# Side-chain swaps in an antibody against a DUF4307 protein

The target is a DUF4307 domain-containing protein from Candidatus Phosphoribacter hodrii.

Target sequence: MSSQRPRITPGTGKWWALGIAFTLAFTGFASWKVLSVADQAIDVTLTAVSVVDDRTTVVTFDLHRPPAQAVVCTVQAQDQRKAVVGTVTVDLPPATERTTTHQVTVKTTTRAFTGLVHDCVRA

Starting antibody, with heavy (HC) and light (LC) chains each numbered sequentially: VH: EVQLQQSGPELVKPGASVKISCKASGYSFTDSYMNWVKQSHGKNLEWIGLIYLGEGDTRYNQKFKGKATLTVDKSSRTAYMELLSLTSEDSAVYYCARKLIGTPWLDVWGAGTTVTVSS VL: DIQMTQTTSSLSASLGDRVTISCRASQDIYLQLHWYQQKPDGTVNLLIFYADDLQSGVPSRFSGSGSGTDYSLTISNLEQEDIATYFCQQYLNDPPTFGGGTKLEIK

Predicted structure:
Amino acid sequence: MSSQRPRITPGTGKWWALGIAFTLAFTGFASWKVLSVADQAIDVTLTAVSVVDDRTTVVTFDLHRPPAQAVVCTVQAQDQRKAVVGTVTVDLPPATERTTTHQVTVKTTTRAFTGLVHDCVRA
Amino acid sequence: EVQLQQSGPELVKPGASVKISCKASGYSFTDSYMNWVKQSHGKNLEWIGLIYLGEGDTRYNQKFKGKATLTVDKSSRTAYMELLSLTSEDSAVYYCARKLIGTPWLDVWGAGTTVTVSS
Amino acid sequence: DIQMTQTTSSLSASLGDRVTISCRASQDIYLQLHWYQQKPDGTVNLLIFYADDLQSGVPSRFSGSGSGTDYSLTISNLEQEDIATYFCQQYLNDPPTFGGGTKLEIK
Repeated sequence: MSSQRPRITPGTGKWWALGIAFTLAFTGFASWKVLSVADQAIDVTLTAVSVVDDRTTVVTFDLHRPPAQAVVCTVQAQDQRKAVVGTVTVDLPPATERTTTHQVTVKTTTRAFTGLVHDCVRA
Repeated sequence: EVQLQQSGPELVKPGASVKISCKASGYSFTDSYMNWVKQSHGKNLEWIGLIYLGEGDTRYNQKFKGKATLTVDKSSRTAYMELLSLTSEDSAVYYCARKLIGTPWLDVWGAGTTVTVSS
Repeated sequence: DIQMTQTTSSLSASLGDRVTISCRASQDIYLQLHWYQQKPDGTVNLLIFYADDLQSGVPSRFSGSGSGTDYSLTISNLEQEDIATYFCQQYLNDPPTFGGGTKLEIK
């Protein structure tokens, strides 16, 4: 097994320049695509869960999304066994801020142990 | 007092279109969705779609895509529904109904607009 | 789509009676069940949301119950003004769907 350096002869500089230019263009395009996808991402940060009583759980979360993006979120409450004891789907309209705080009340069949945001998707 | 005032009855011919209105008063218009519901034969209720009154974002029941178009004029506090290419099956009473942001129910309804398509 | 079934399409009762209207969902709807009253003149009002929460201004003789797939609306001490058609509605999933309605008449 051998490792070889590229051999550079007179007159091949244009091929190395083309190779370097292609690599930079590809890297720039790839970086731009990654940043573009991240800018369109919908993320949720759970900030609080309050089990108010045997039938009521309040879930508070921050929604991170493109400002003009309407979102539908599914919010759940679970018991100690992680069984879903309540679920609600809410429509969250576009906002001017990228991050908005939402508080959602989940009615449950029995007392919940915790709550979570199951998912948020584009409306 | 929250009120939804719908436009009056429409008698139209097959193949035509009709645009009905729902004017809202007594609340912050842009903090809600306007839903539209079709009632056939005085009985069956079907959800047509909704429009966000703040930005005009719409969502439709797949069954009514291409039949109904929802719009809003914020300055007049009026939501509109246009029904295209009318047939006798479109003869019904059409309701507008408010859904507040964050709730999954329709808390205030208009009086309904009767659309009759005569063949 | 989630289908909502009200098997009783018409119901007659006397003033003062206790009346129960049933609604069944094709799948578990997690208490996302709402009741609407349509008066004979076509006026529609929300009565109950989240299966058993009473809307502001609705008389306490109205109550809701149920869970899972089976829900009911109960009217105690029936009054003349309760002549109407009652619809259940699920709003767990799009599209929201309605039961076929139960028309309540006074004997």

Every structure and binding effect described here is a computational prediction, not a measurement.

Mutant 1. For HC Y52→W, LC L31→N and LC Y91→W, the prediction is a large setback from the starting design, our first reference. No reliable pose emerges. In the reference, HC Y52 rests on target P93 and P94, LC L31 lies against target K107, T108 and T109, and LC Y91 grazes target D91. Bulkier rings or the loss of a greasy leucine could each be responsible.

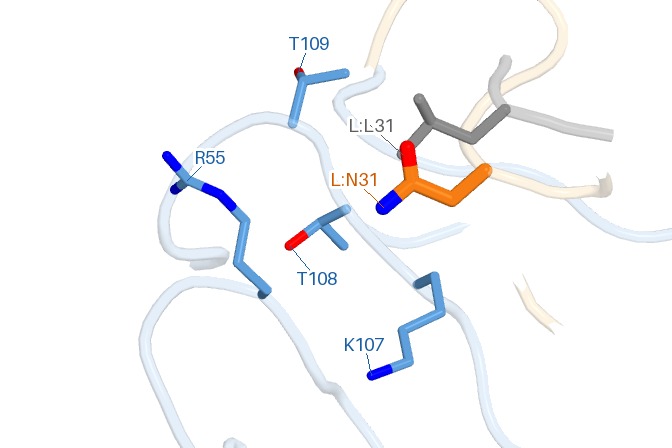
LC L31→N near target R55, K107, T108 and T109, with the old side chain gray, the new one orange and the target blue. Throughout, dashed lines are the polar contacts of just the one model drawn; the text goes by what most predictions agree on, which may be fewer bonds.

Mutant 2. With HC I101→R, HC G102→A and LC D52→Y, predicted affinity falls far below the reference. The model cannot place this antibody with confidence. The swaps put a charge where HC I101 meets target P93 and remove the acid that pairs LC D52 with target R55 and K107. Either could be costly.

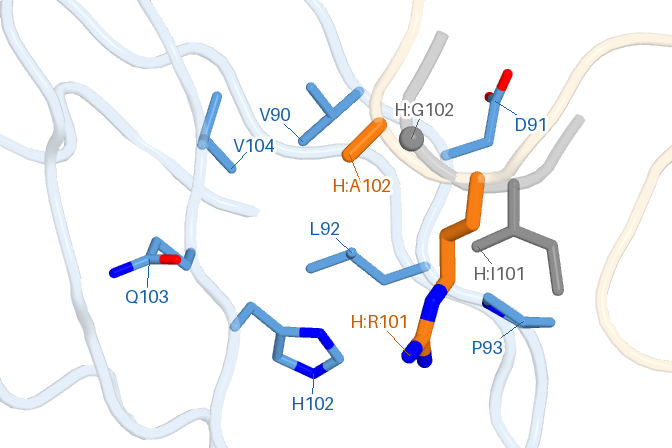
HC I101→R and G102→A beside target V90 to P93 and H102 to V104.

Mutant 3. Against the reference, HC G102→K, LC Y30→R and LC L31→M are predicted to make a much poorer binder. There is no dependable pose to inspect. LC Y30 normally covers target V84 and T87, and arginine may fit badly there, especially with target R55 and K107 nearby.

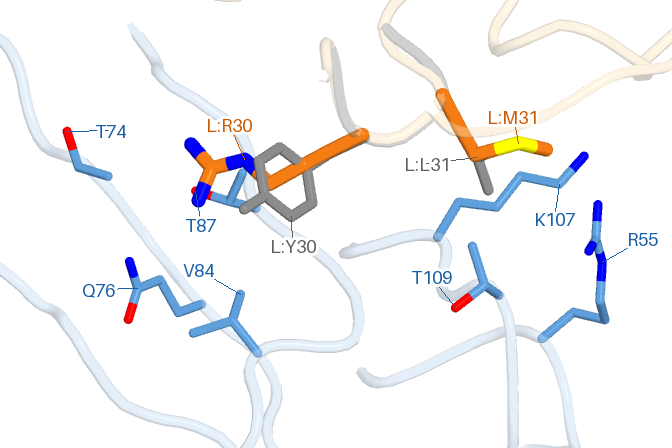
LC Y30→R and L31→M laid onto the reference pose, near target R55, V84, T87, K107 and T109.

Mutant 4. HC D57→N, HC P104→S and LC L33→V are evaluated together, and the computed call is favorable. HC 57 loses its charge but stays on target P94, while HC S104 and LC V33 make no lasting target contact. Elsewhere, HC R59 reaches target A123, LC Y30 adds target G86, and LC Y50 moves its backbone-directed hydrogen bond from target T105 to K107. The benefit may come from a subtle reseating. All three swaps enter the reference.

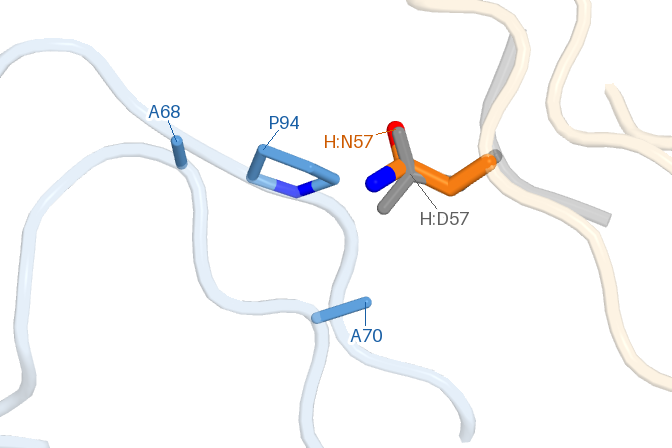
HC D57→N beside target A68, A70 and P94.

Mutant 5. The forecast for HC Y33→F, LC Y30→H and LC Q32→G is a setback. HC F33 extends its contact from target D91 to L92 and P93, and LC H30 touches the same residues as the tyrosine did. LC G32 gives up glutamine's hydrogen bond to the target T87 backbone and its packing on V88. With gains and losses mixed, the cause is unclear.

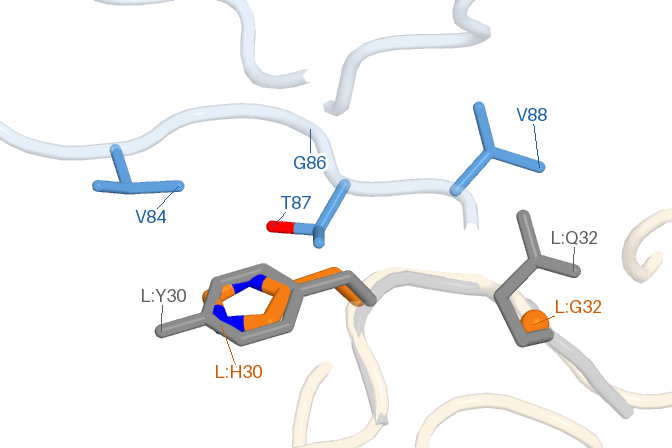
LC Y30→H and Q32→G beside target V84, G86, T87 and V88.

Mutant 6. Swapping HC N57→D, LC Y30→M and LC D53→L sharply lowers predicted affinity. The pose becomes uncertain. This mutant restores the charge beside target P94, strips the ring from the target V84 patch and removes the acid pairing LC D53 with target K107, so there are several suspects.

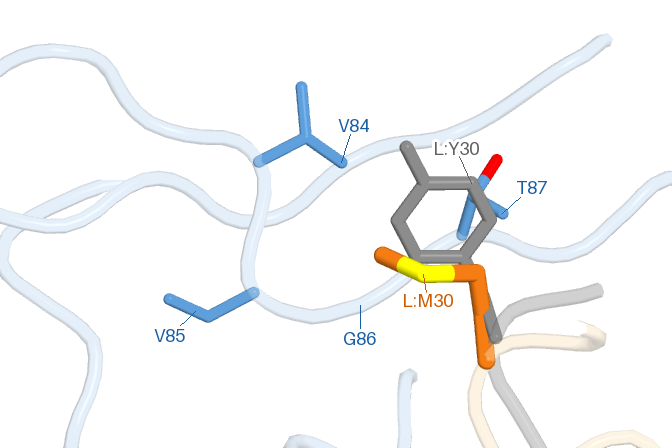
LC Y30→M beside target V84 to T87.

Mutant 7. Relative to the reference, HC Y33→F, HC E55→R and LC Q32→G are expected to give a better binder. HC F33 packs on target D91 and P93, HC R55 stays on target P94, and LC G32 again loses contact. HC N57 gains a hydrogen bond to the target A68 backbone and touches A70. Mutant 5 shares two of these swaps, so the difference points to gaining HC R55, keeping LC Y30, or both. All three swaps carry forward.

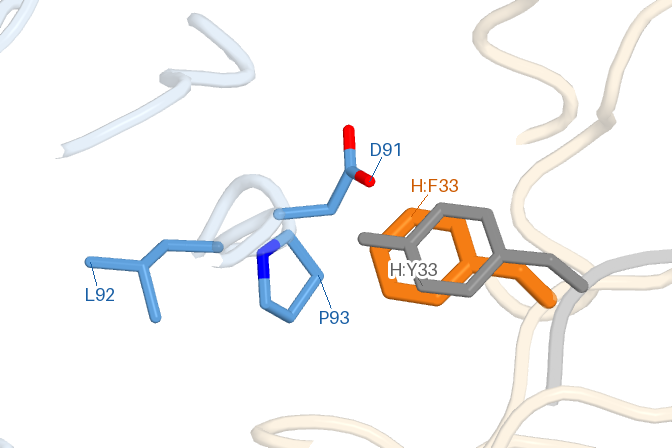
HC Y33→F beside target D91, L92 and P93.

Mutant 8. HC G102→Y is tested alone, and the predicted effect is favorable. Glycine only brushes target V90 and D91. Tyrosine packs against target L92, H102 and V104 and hydrogen-bonds to that histidine. A ring with a polar tip seems well matched to this partly greasy, partly polar patch, and it joins the reference.

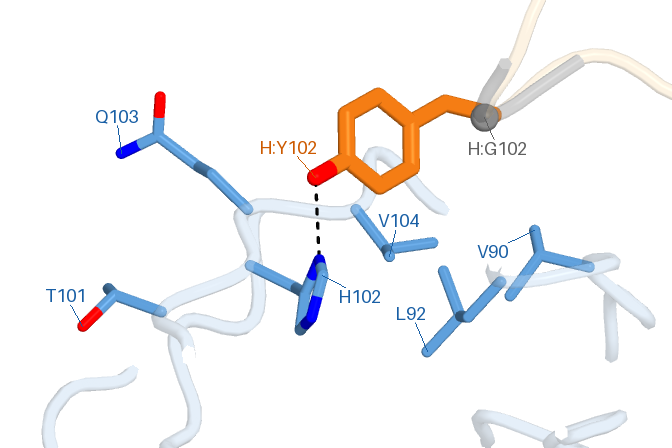
HC G102→Y among target V90, L92, H102 and V104.

Mutant 9. For HC N57→S, the prediction is a roughly neutral change. Serine sits on target P94 as asparagine does, suggesting that either small, uncharged polar residue will serve. The reference keeps asparagine.

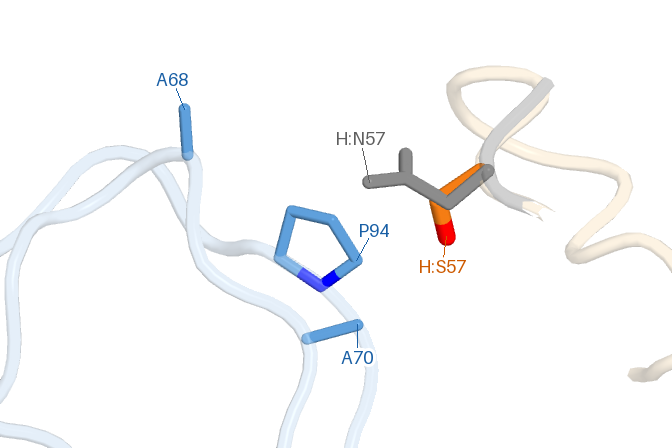
HC N57→S beside target A68, A70 and P94.

Mutant 10. With HC R55→I, HC N57→L and LC L92→S, modelled affinity drops far below the reference. Both new HC residues still touch target P94. LC S92 keeps its backbone hydrogen bond to target T89 but loses the packing on T87, and LC Y50 loses a hydrogen bond to the target K107 backbone. Lost LC packing may matter, or the exposed loop around target P94 may prefer polar neighbors.

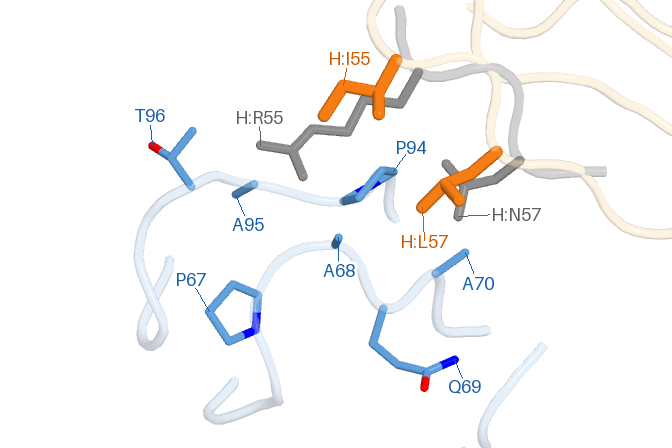
HC R55→I and N57→L near target A68, A70, P94 and A95.

Mutant 11. Against the reference, LC L31→N alone is predicted to leave a much poorer binder. Leucine lies along target K107, T108 and T109, whereas asparagine only skims target R55 and T109. LC Y50 also loses a hydrogen bond to the target K107 backbone. Lysine and threonine both offer nonpolar surface, which leucine probably covers better. This swap may also help explain mutant 1.

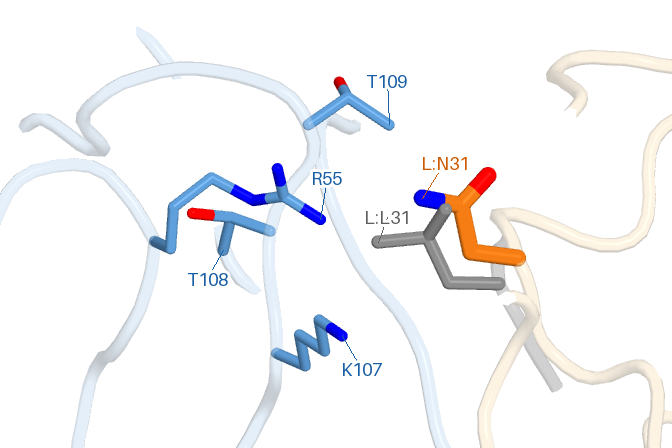
LC L31→N beside target R55, K107, T108 and T109.

Mutant 12. The computed call on HC Y52→L is unfavorable. Leucine still touches target P93 and P94, so the contacts alone do not explain the decline. Flat aromatic rings often stack well on proline, and a branched side chain may be a poorer substitute.

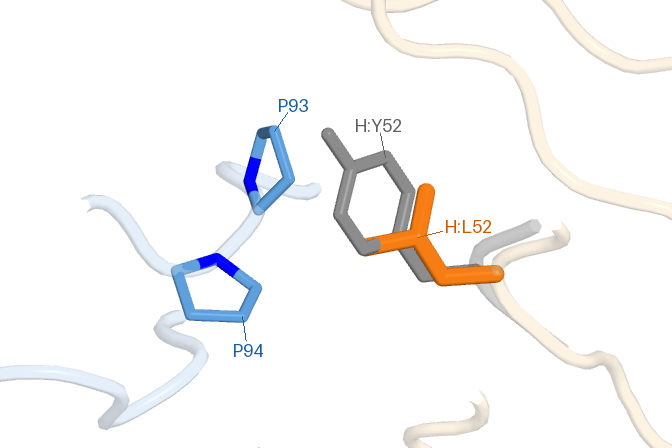
HC Y52→L beside target P93 and P94.

Mutant 13. For HC Y102→F, the prediction is a large setback. The ring stays on target L92 and H102, but the hydrogen bond to the histidine and the contact with target V104 disappear. Only a hydroxyl has been removed, so that group probably both bonds and positions the ring.

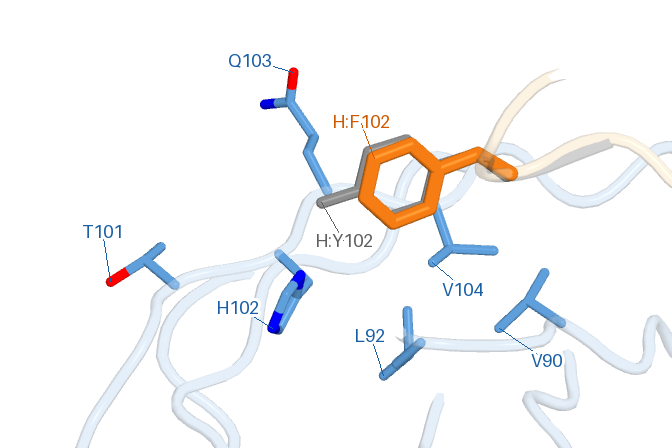
HC Y102→F among target V90, L92, H102 and V104.

Mutant 14. Under LC Y30→T, LC D52→T and LC D53→E, predicted affinity decreases steeply. LC T30 gains hydrogen bonds to target T87 but leaves V84. LC E53 keeps the salt bridge to target K107, while LC T52 loses the pairing with target R55 and K107. The new hydrogen bonds apparently cannot make up for what is lost.

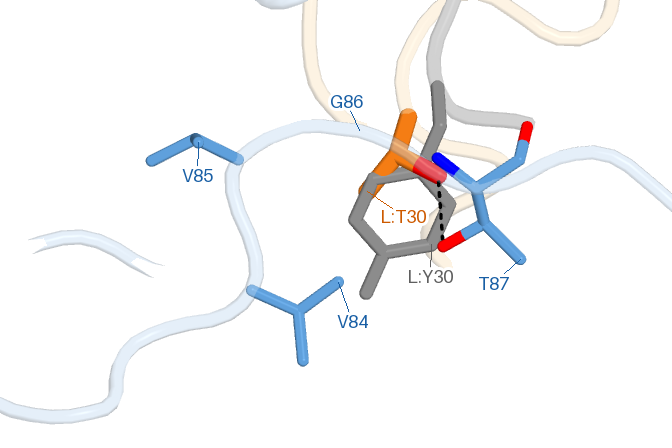
LC Y30→T beside target V84 to T87.

Mutant 15. Compared with the reference, HC Y102→T, LC L31→I and LC L92→F are expected to make a far weaker binder. No trustworthy pose results. Threonine is probably too short to replace HC Y102, and the LC swaps reshape side chains that pack on target T87 and K107 to T109. Their separate effects are unknown.

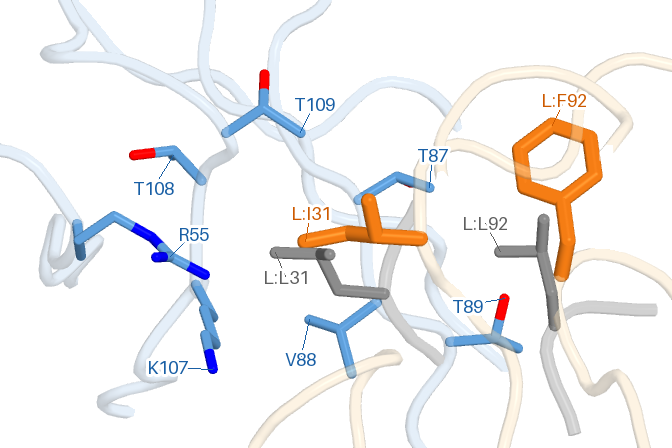
LC L31→I and L92→F near target T87 to T89 and K107 to T109.

Mutant 16. HC Y102→N, LC D52→I and LC L92→V together receive a strongly unfavorable prediction. HC N102 still hydrogen-bonds to target H102 and touches V104, but loses target L92. LC V92 preserves the leucine's contacts. LC I52 touches target K107 without pairing with its charge, and LC Y50 loses its hydrogen bonds to that lysine. The missing ring and the missing acid are both plausible causes.

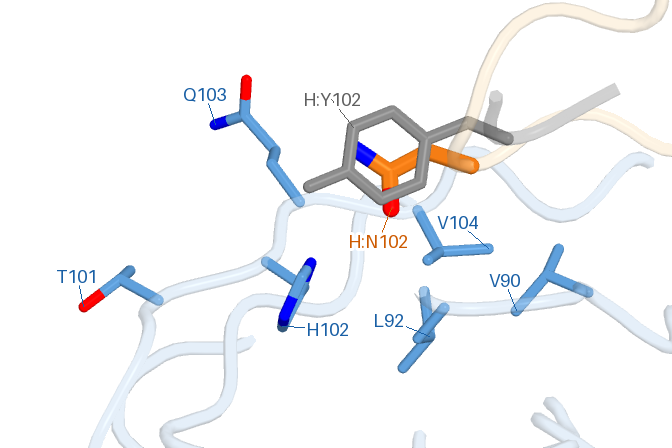
HC Y102→N among target V90, L92, H102 and V104.

Mutant 17. The forecast for HC F33→Y, HC R55→E and LC Y30→H is a setback. HC Y33 adds a hydrogen bond to the target D91 backbone, and the other two positions keep their partners, so the contacts offer little explanation. As in mutant 5, the combination of HC E55 and LC H30 accompanies a decline.

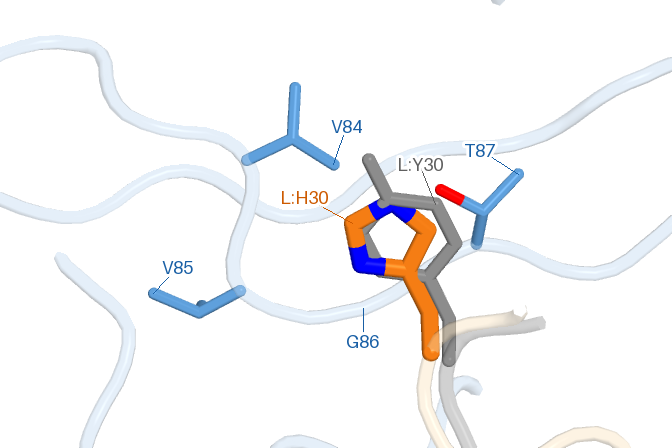
LC Y30→H beside target V84 to T87.

The best design overall is mutant 8, predicted to bind far better than the start and with a confidently modelled interface. It carries HC Y33→F, E55→R, D57→N, G102→Y and P104→S, plus LC Q32→G and L33→V.

Final sequence: VH: EVQLQQSGPELVKPGASVKISCKASGYSFTDSFMNWVKQSHGKNLEWIGLIYLGRGNTRYNQKFKGKATLTVDKSSRTAYMELLSLTSEDSAVYYCARKLIYTSWLDVWGAGTTVTVSS VL: DIQMTQTTSSLSASLGDRVTISCRASQDIYLGVHWYQQKPDGTVNLLIFYADDLQSGVPSRFSGSGSGTDYSLTISNLEQEDIATYFCQQYLNDPPTFGGGTKLEIK

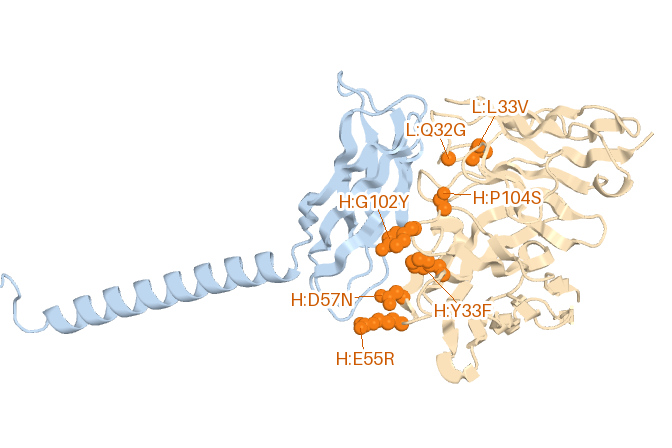
The final complex, with the target pale blue, the antibody pale orange and the side chains that differ from the start as orange spheres.

So what does this target want? The predictions most clearly favor three side chains, each tested alone. HC 102 favors tyrosine, hydroxyl included, against target L92, H102 and V104. LC 31 favors leucine over asparagine along target K107 to T109. HC 52 favors tyrosine over leucine on target P93 and P94. Nearby, HC 57 accepts asparagine or serine.

The rest is less certain, because it rests on grouped swaps or on positions never varied. The models favor acids at LC 52 and 53 facing the target's R55 and K107 patch, with LC Y50 hydrogen-bonding to that lysine's backbone. They place the basic HC R59 and K99 around target D91, HC F33 and I101 on target P93, HC R55 on target P94, and LC Y30 and L92 along the target strand at T87. On these predictions, avoid neutralizing the LC acids, replacing LC Y30, or trading a well-seated ring or leucine for a smaller polar residue, even one that offers a hydrogen bond.